The target was the pectinesterase inhibitor domain-containing protein of Asparagus officinalis.

Target sequence: MKAFPSLVVALLFLNLLSADATLEETCKQLAAHTGVHFDVNFCITTLQVVPGSNEADAIGLTSIIANLANANITHNLAKVKELLNSKNVSAESKKALDVCEEVYDLGIEDIKETIEALESRNFFTVKSRLSALLFNVFTCRDAWAESKLKSLMPKEEDDAYKISDLAVSIGASLPDHQ

Starting binder sequence: MKRVRRWVEPLPNGNWALVAEDPDGNRYTVETDDFELIRKVERKPVSASELLELMKTAKSPEEKVAFLRELAR

Structure prediction before any mutation:
Amino acid sequence: MKAFPSLVVALLFLNLLSADATLEETCKQLAAHTGVHFDVNFCITTLQVVPGSNEADAIGLTSIIANLANANITHNLAKVKELLNSKNVSAESKKALDVCEEVYDLGIEDIKETIEALESRNFFTVKSRLSALLFNVFTCRDAWAESKLKSLMPKEEDDAYKISDLAVSIGASLPDHQ
Amino acid sequence: MKRVRRWVEPLPNGNWALVAEDPDGNRYTVETDDFELIRKVERKPVSASELLELMKTAKSPEEKVAFLRELAR
């Protein structure tokens, strides 16, 4: 019994050092724990351009990726609205774009709720809202296939998937707090 | 603007749930303790309406787990 308190303190100390790990180490740790394919290079290159990412803990990294997702989805929504107003876009394509507009609006709300939940340390909500964002990104992509159309926004949709998947992966590493 | 919504969420018991919510706000859930399974399901979505219909027809816990495994393939 009494010999184990020293081991517990040492294990807790190692966990604190791990919380201060570099961005590269953090992205590699995420890859080891996802159970699915994880793009370590995308994790590094996407996050490293944001000042402070090397020093950020999991909460900070989740906040960083949430803000990047907001910028990405906001950009995609603007492109959707531009295409909806174009005379050169078919009525069939506009039906898919209407879906994309709706789910990108929902995605922006998911991100806002994520950021608010991070501020209040409600990690259950963070995880659920980031997951909802990812599914909203898929719903836009799937709207084209449902109409038997090729997407007018294939790069934008792929970028949204990669960023949202990274956000879900980082958020999943947050503790089960309550 | 009446869409089926979906997400995965952690539960207080340590498990995970796939959730589908119909436009009226009714929620349907499938629970698992298998984190790798739920992560795979998150990456291989079926359409929102198809997911909702499948979740309505899977009544027993065994049917729901088989459903998650099929989605993850």

All structures and outcomes described here were computational predictions, and none was measured in an experiment.

## Mutant 1: position 9

The binder variant with E to R at position 9 was predicted to lose affinity. In the binder's first strand, E9 had packed against target S128, which the arginine only grazed. Binder R39 also lost contact with target V36. Poorer packing or the reversed charge may have been responsible, and the starting binder remained the working design.

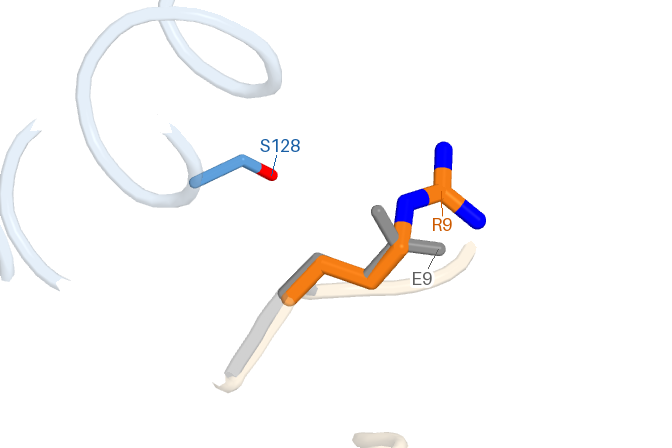
E to R at binder position 9 near target S128, with the old side chain gray, the new one orange and the target's residues blue. Dashes in these pictures mark polar contacts in a single prediction; some don't hold up in repeat predictions, and the text doesn't count them.

## Mutant 2: position 43

For R to L at position 43, predicted binding was far weaker than in the working design. From the binder's first helix, R43 had packed on target V36, hydrogen-bonded to the backbone of target H37 and formed a salt bridge with target D165. Leucine kept only the packing, and binder P45 lost contact with target F138. This site appeared to need a side chain able to make polar bonds, so the swap was dropped.

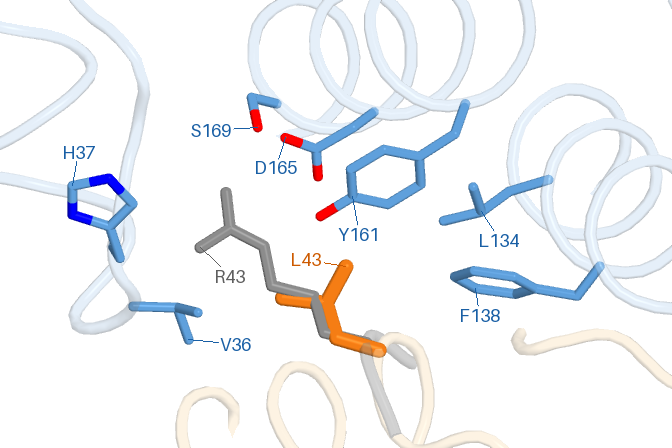
R to L at binder position 43, with target V36, H37, L134, F138, Y161, D165 and S169.

## Mutant 3: position 12

With P to M at position 12, the binder was predicted to hold the target about as tightly as before. The loop proline had rested on target F124, and methionine kept that contact while also reaching target H177. Elsewhere, binder R39 lost its packing on target V36, and binder R43 its hydrogen bond to target H37. Either nonpolar residue seemed adequate against F124, and P12 was retained.

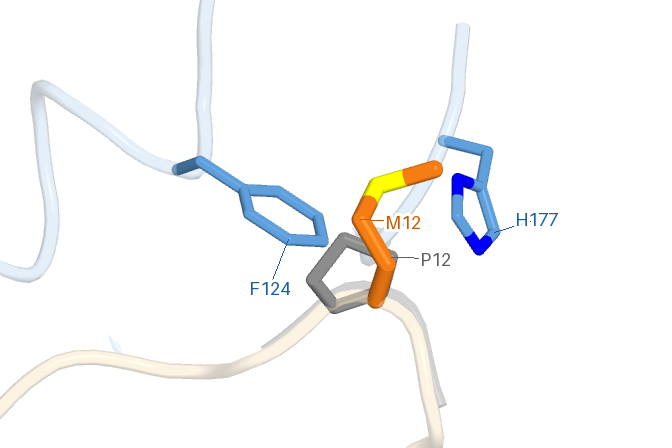
P to M at binder position 12, with target F124 and H177.

## Mutant 4: position 3

Swapping R to L at position 3 largely spared predicted affinity. In the binder's N-terminal loop, R3 had packed on target V99 and E102 and formed a salt bridge with the latter, whereas leucine only packed on E102. Binder R43 gained contact with target L134 but lost its bond to target H37, and binder R39 left target V36. The salt bridge to E102 therefore looked dispensable. The working design was unchanged.

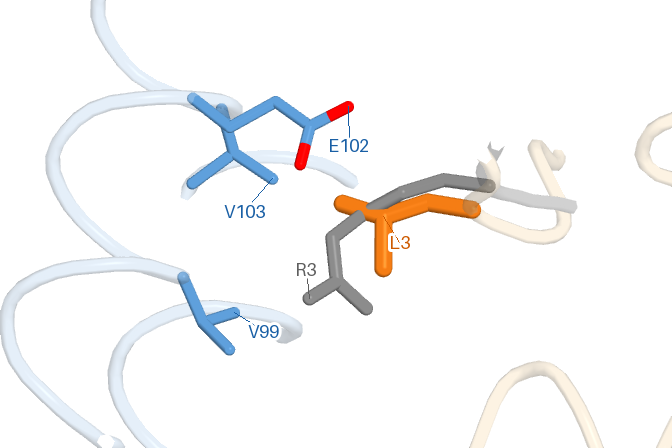
R to L at binder position 3, with target V99, E102 and V103.

## Mutant 5: position 36

Given E to L at position 36, binding was expected to diminish. Both side chains packed from the first helix onto target G35, and the contact changes lay in the first strand. Binder R6 traded its hydrogen bond to target T139 for a salt bridge with target D142, and binder W7 left target S131. The backbone bond of binder V8 moved from target S131 to R129. This rearrangement may have been unfavorable, although the local contacts did not explain it. E36 was kept.

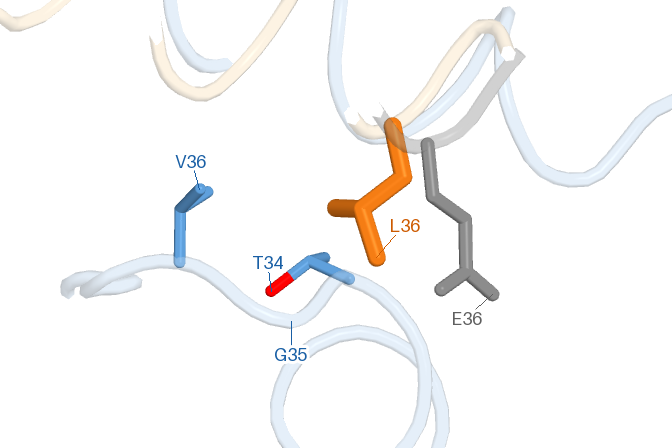
E to L at binder position 36, with the old binder laid onto the new pose and target T34, G35 and V36 drawn.

## Mutant 6: position 8

The variant with V to P at position 8 suffered a large predicted loss of affinity. Binder V8 had made a backbone hydrogen bond to target S131, but proline made only marginal contact there, and the binder shifted on the target. Binder R3, R6 and W7 lost contacts with target E102, T139 and S131, respectively. Proline lacks an amide hydrogen and fits strands poorly, which probably accounted for the disruption. The swap was discarded.

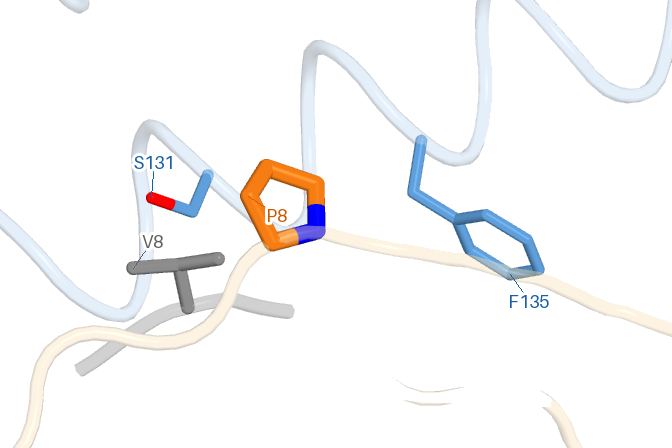
V to P at binder position 8, with target S131 and F135.

## Mutant 7: position 1

For M to F at position 1, the prediction was much weaker binding. The terminal methionine had no stable contact with the target, while phenylalanine packed on target V99. Binder W16 also gained contact with target F124. However, binder R3 stopped packing on target E102, binder R6 switched from target T139 to D142, and binder W7 left target S131. Seating the ring may have pulled the neighboring strand out of place, and M1 stayed.

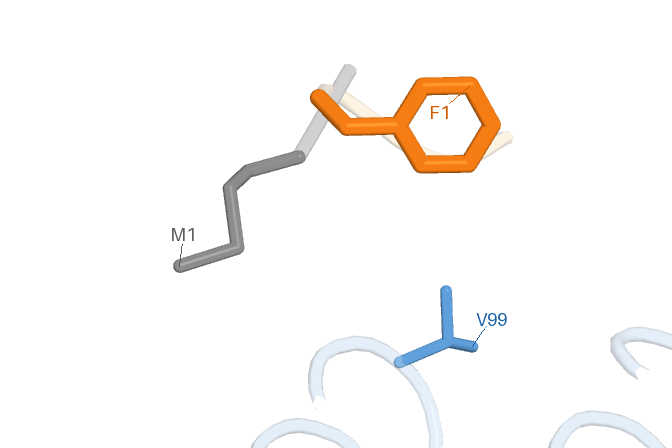
M to F at binder position 1, with the old binder laid onto the new pose and target V99 drawn.

## Mutant 8: position 6

With R to M at position 6, the binder appeared in the prediction to bind far less tightly. From the first strand, R6 had packed on target F135 and hydrogen-bonded to both the F135 backbone and target T139. Methionine preserved only the packing. Binder E9, E36 and R39 also lost contacts with target S128, G35 and V36, respectively. The arginine's hydrogen bonds probably helped to position the binder, and the swap was not adopted.

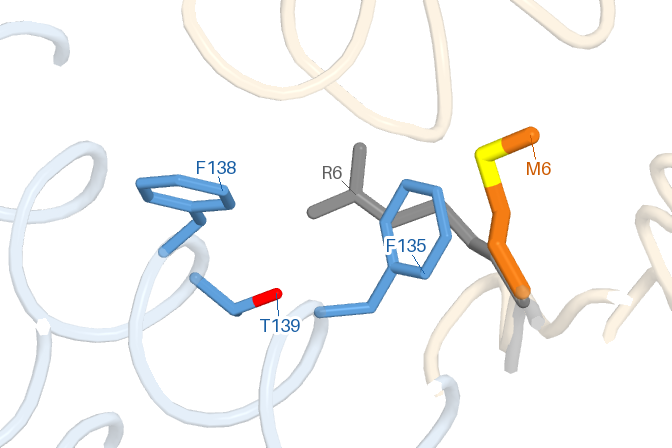
R to M at binder position 6, with target F135, F138 and T139.

## Mutant 9: position 39

Swapping R to M at position 39 severely compromised predicted affinity. In the first helix, R39 had packed on target V36 and hydrogen-bonded to target S169. The mutant could not be placed reliably on the target, so no new contacts could be assigned. Because the V36 packing had also vanished in mutants that fared no worse, the arginine's polar tip was the likelier requirement. R39 was retained.

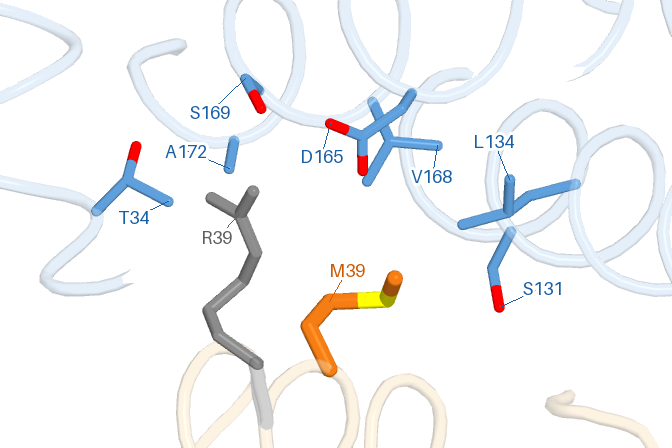
R to M at binder position 39, with target T34, S131, L134, D165, V168, S169 and A172.

## Mutant 10: position 2

Given K to Q at position 2, binding was expected to be essentially unaltered. The lysine in the N-terminal loop had no lasting target contact, and glutamine merely brushed target E102. The side chain and its charge seemed to contribute little, and the working design kept K2.

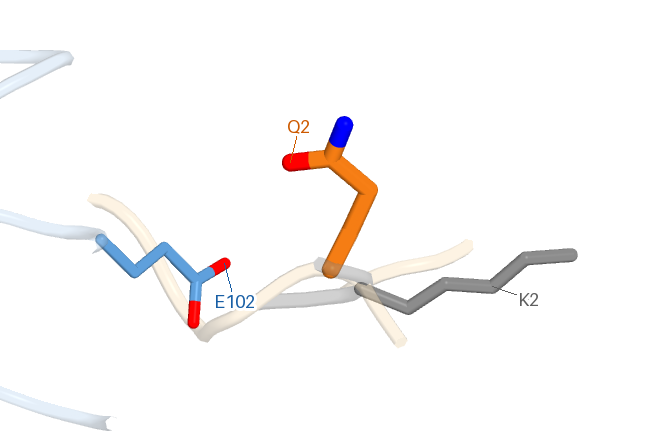
K to Q at binder position 2, with target E102.

## Mutant 11: position 6

The variant with R to L at position 6 was predicted to lose much of its affinity. Like methionine, leucine packed on target F135 but could not hydrogen-bond to its backbone or to target T139. The same outlying contacts, with target S128, G35 and V36, disappeared. This agreement strengthened the inference that nonpolar packing alone was insufficient here, and the swap was set aside.

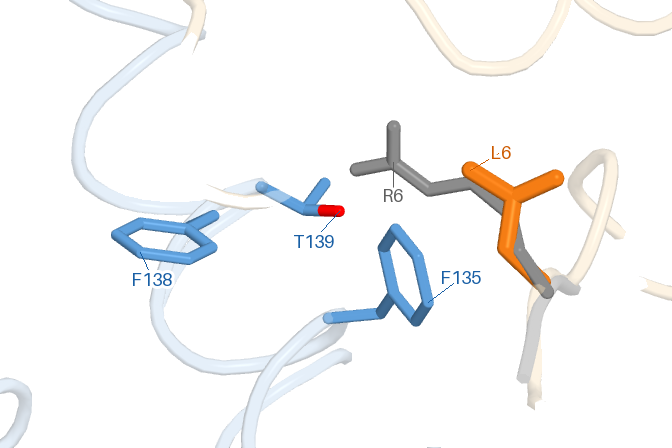
R to L at binder position 6, with target F135, F138 and T139.

## Mutant 12: position 18

For L to F at position 18, computed binding was weaker than in the working design. Both residues packed from the binder's second strand onto target F135, so the contacts did not explain the decline. The larger, stiffer ring may have fitted less well around F135, which binder R6, E42 and P45 also touched. L18 was kept.

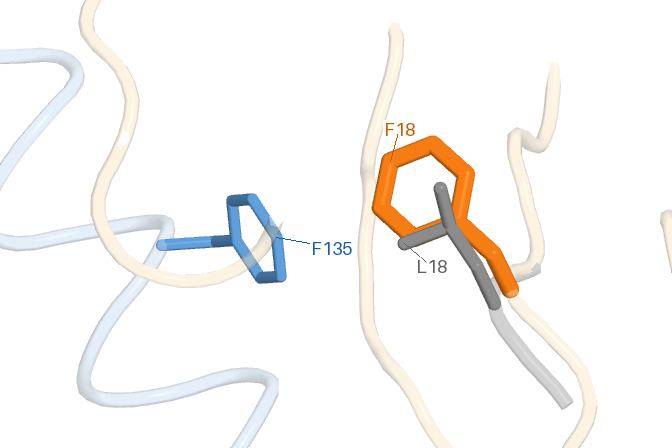
L to F at binder position 18, with target F135.

## Mutant 13: position 3

With R to Q at position 3, the binder was predicted to bind more tightly. Glutamine gave up the salt bridge to target E102 but kept the packing on target V99 and E102, extended it to V103 and added a backbone hydrogen bond to E102. Leucine had made neither addition, which suggested that the closer fit of the loop mattered more than charge. The gain came despite losses between binder E9, R39 and R43 and target S128, V36 and H37, respectively. This mutant became the working design.

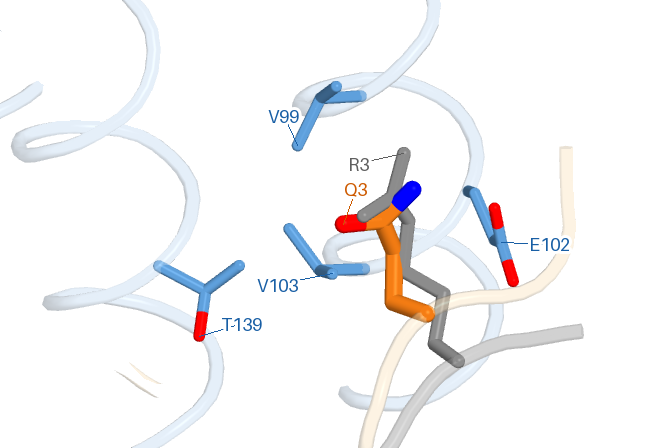
R to Q at binder position 3, with target V99, E102, V103 and T139.

## Mutant 14: position 5

Swapping R to F at position 5 sharply reduced predicted affinity. In the working design, R5 of the first strand packed on target L106 and formed a salt bridge with target D110, despite lying near the like charge of target R129. Phenylalanine packed on target E102, V103 and L106, and the binder moved, taking its Q3 away from E102 and V103. The ring probably both removed an anchor and competed for the site of Q3. The swap was dropped.

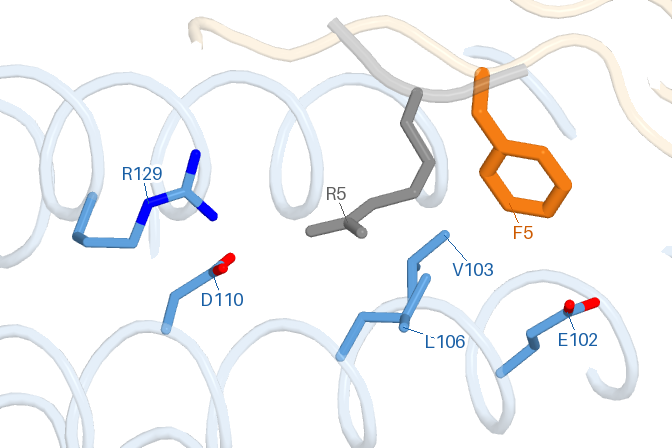
R to F at binder position 5, with target E102, V103, L106, D110 and R129.

## Mutant 15: position 6

Given R to W at position 6, binding was expected to be greatly diminished. Tryptophan packed on target F135 but, despite its ring NH, reproduced neither the bond to the F135 backbone nor that to target T139. Gains elsewhere, including a salt bridge from binder R39 to target D165, did not compensate. As with methionine and leucine, the missing hydrogen bonds were the likely cause, and R6 stayed.

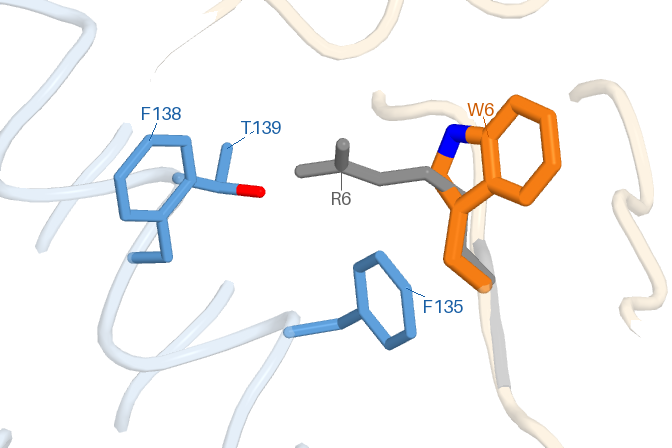
R to W at binder position 6, with target F135, F138 and T139.

## Mutant 16: position 43

The variant with R to Q at position 43 gained predicted affinity. In the working design, R43 packed on target V36, formed a salt bridge with target D165 and hydrogen-bonded to target S169. Glutamine packed on V36 and D165 and hydrogen-bonded to D165 and the target H37 backbone. Binder R39 now bridged to D165 and packed on target V168, while binder F35 reached target A172. Unlike leucine, the amide preserved polar bonding, and it may have freed D165 for R39. The swap joined Q3 in the working design.

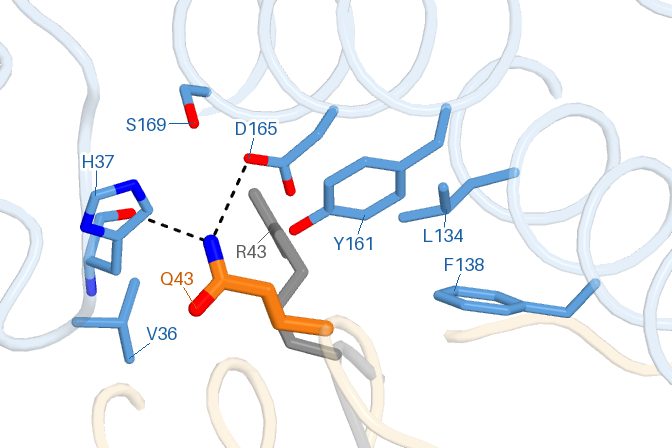
R to Q at binder position 43, with target V36, H37, L134, F138, Y161, D165 and S169.

## Mutant 17: position 8

For V to A at position 8, predicted binding was about the same as in the working design. Alanine kept the backbone hydrogen bond to target S131, while binder W16 gained contact with target K127 and binder E42 lost contact with target L134. Together with the proline result, this suggested that the backbone mattered more here than the side chain. V8 was retained.

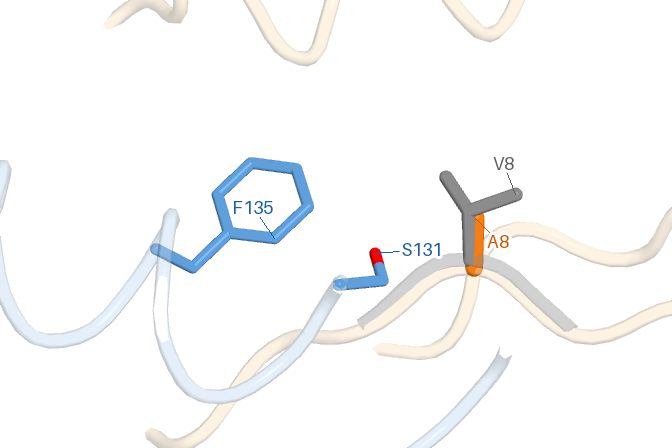
V to A at binder position 8, with target S131 and F135.

## Final design and interface requirements

The best design was mutant 16, which carried R to Q at positions 3 and 43. It had a confidently modelled interface and was predicted to bind far better than the starting binder.

Final binder sequence: MKQVRRWVEPLPNGNWALVAEDPDGNRYTVETDDFELIRKVEQKPVSASELLELMKTAKSPEEKVAFLRELAR

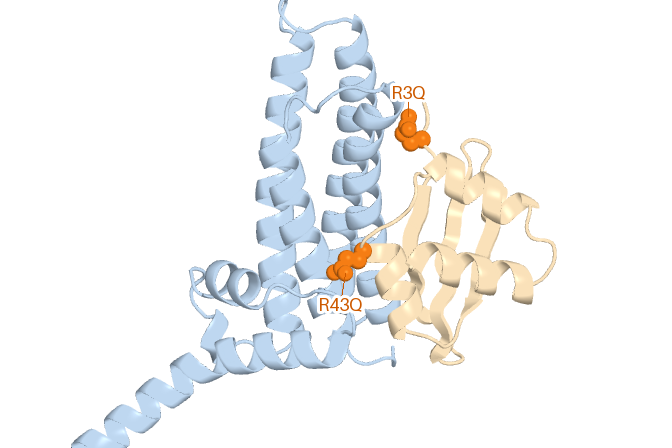
The final complex, with the target pale blue, the binder pale orange and the side chains that differ from the start as orange spheres.

Along the binder's first strand, the predictions favored arginine at position 5, paired with target D110, and at position 6, packed on target F135 and bonded to T139. They also favored a backbone at position 8 able to bond to target S131, which valine and alanine both supplied. In the preceding loop, glutamine at position 3 suited target V99, E102 and V103.

In the first helix, the predictions favored arginine at position 39 and glutamine at position 43, which shared target D165 and bonded to S169 and the H37 backbone, respectively. Glutamate was preferred at binder positions 9 and 36, and leucine at 18, each against the one alternative tried. Positions 2 and 12 tolerated their swaps.

The predictions disfavored hydrophobic replacements at binder positions 5, 6, 39 and 43, proline at position 8, and phenylalanine at positions 1 and 18. Overall, they favored side chains that combined packing with well-placed polar bonds over added hydrophobic bulk.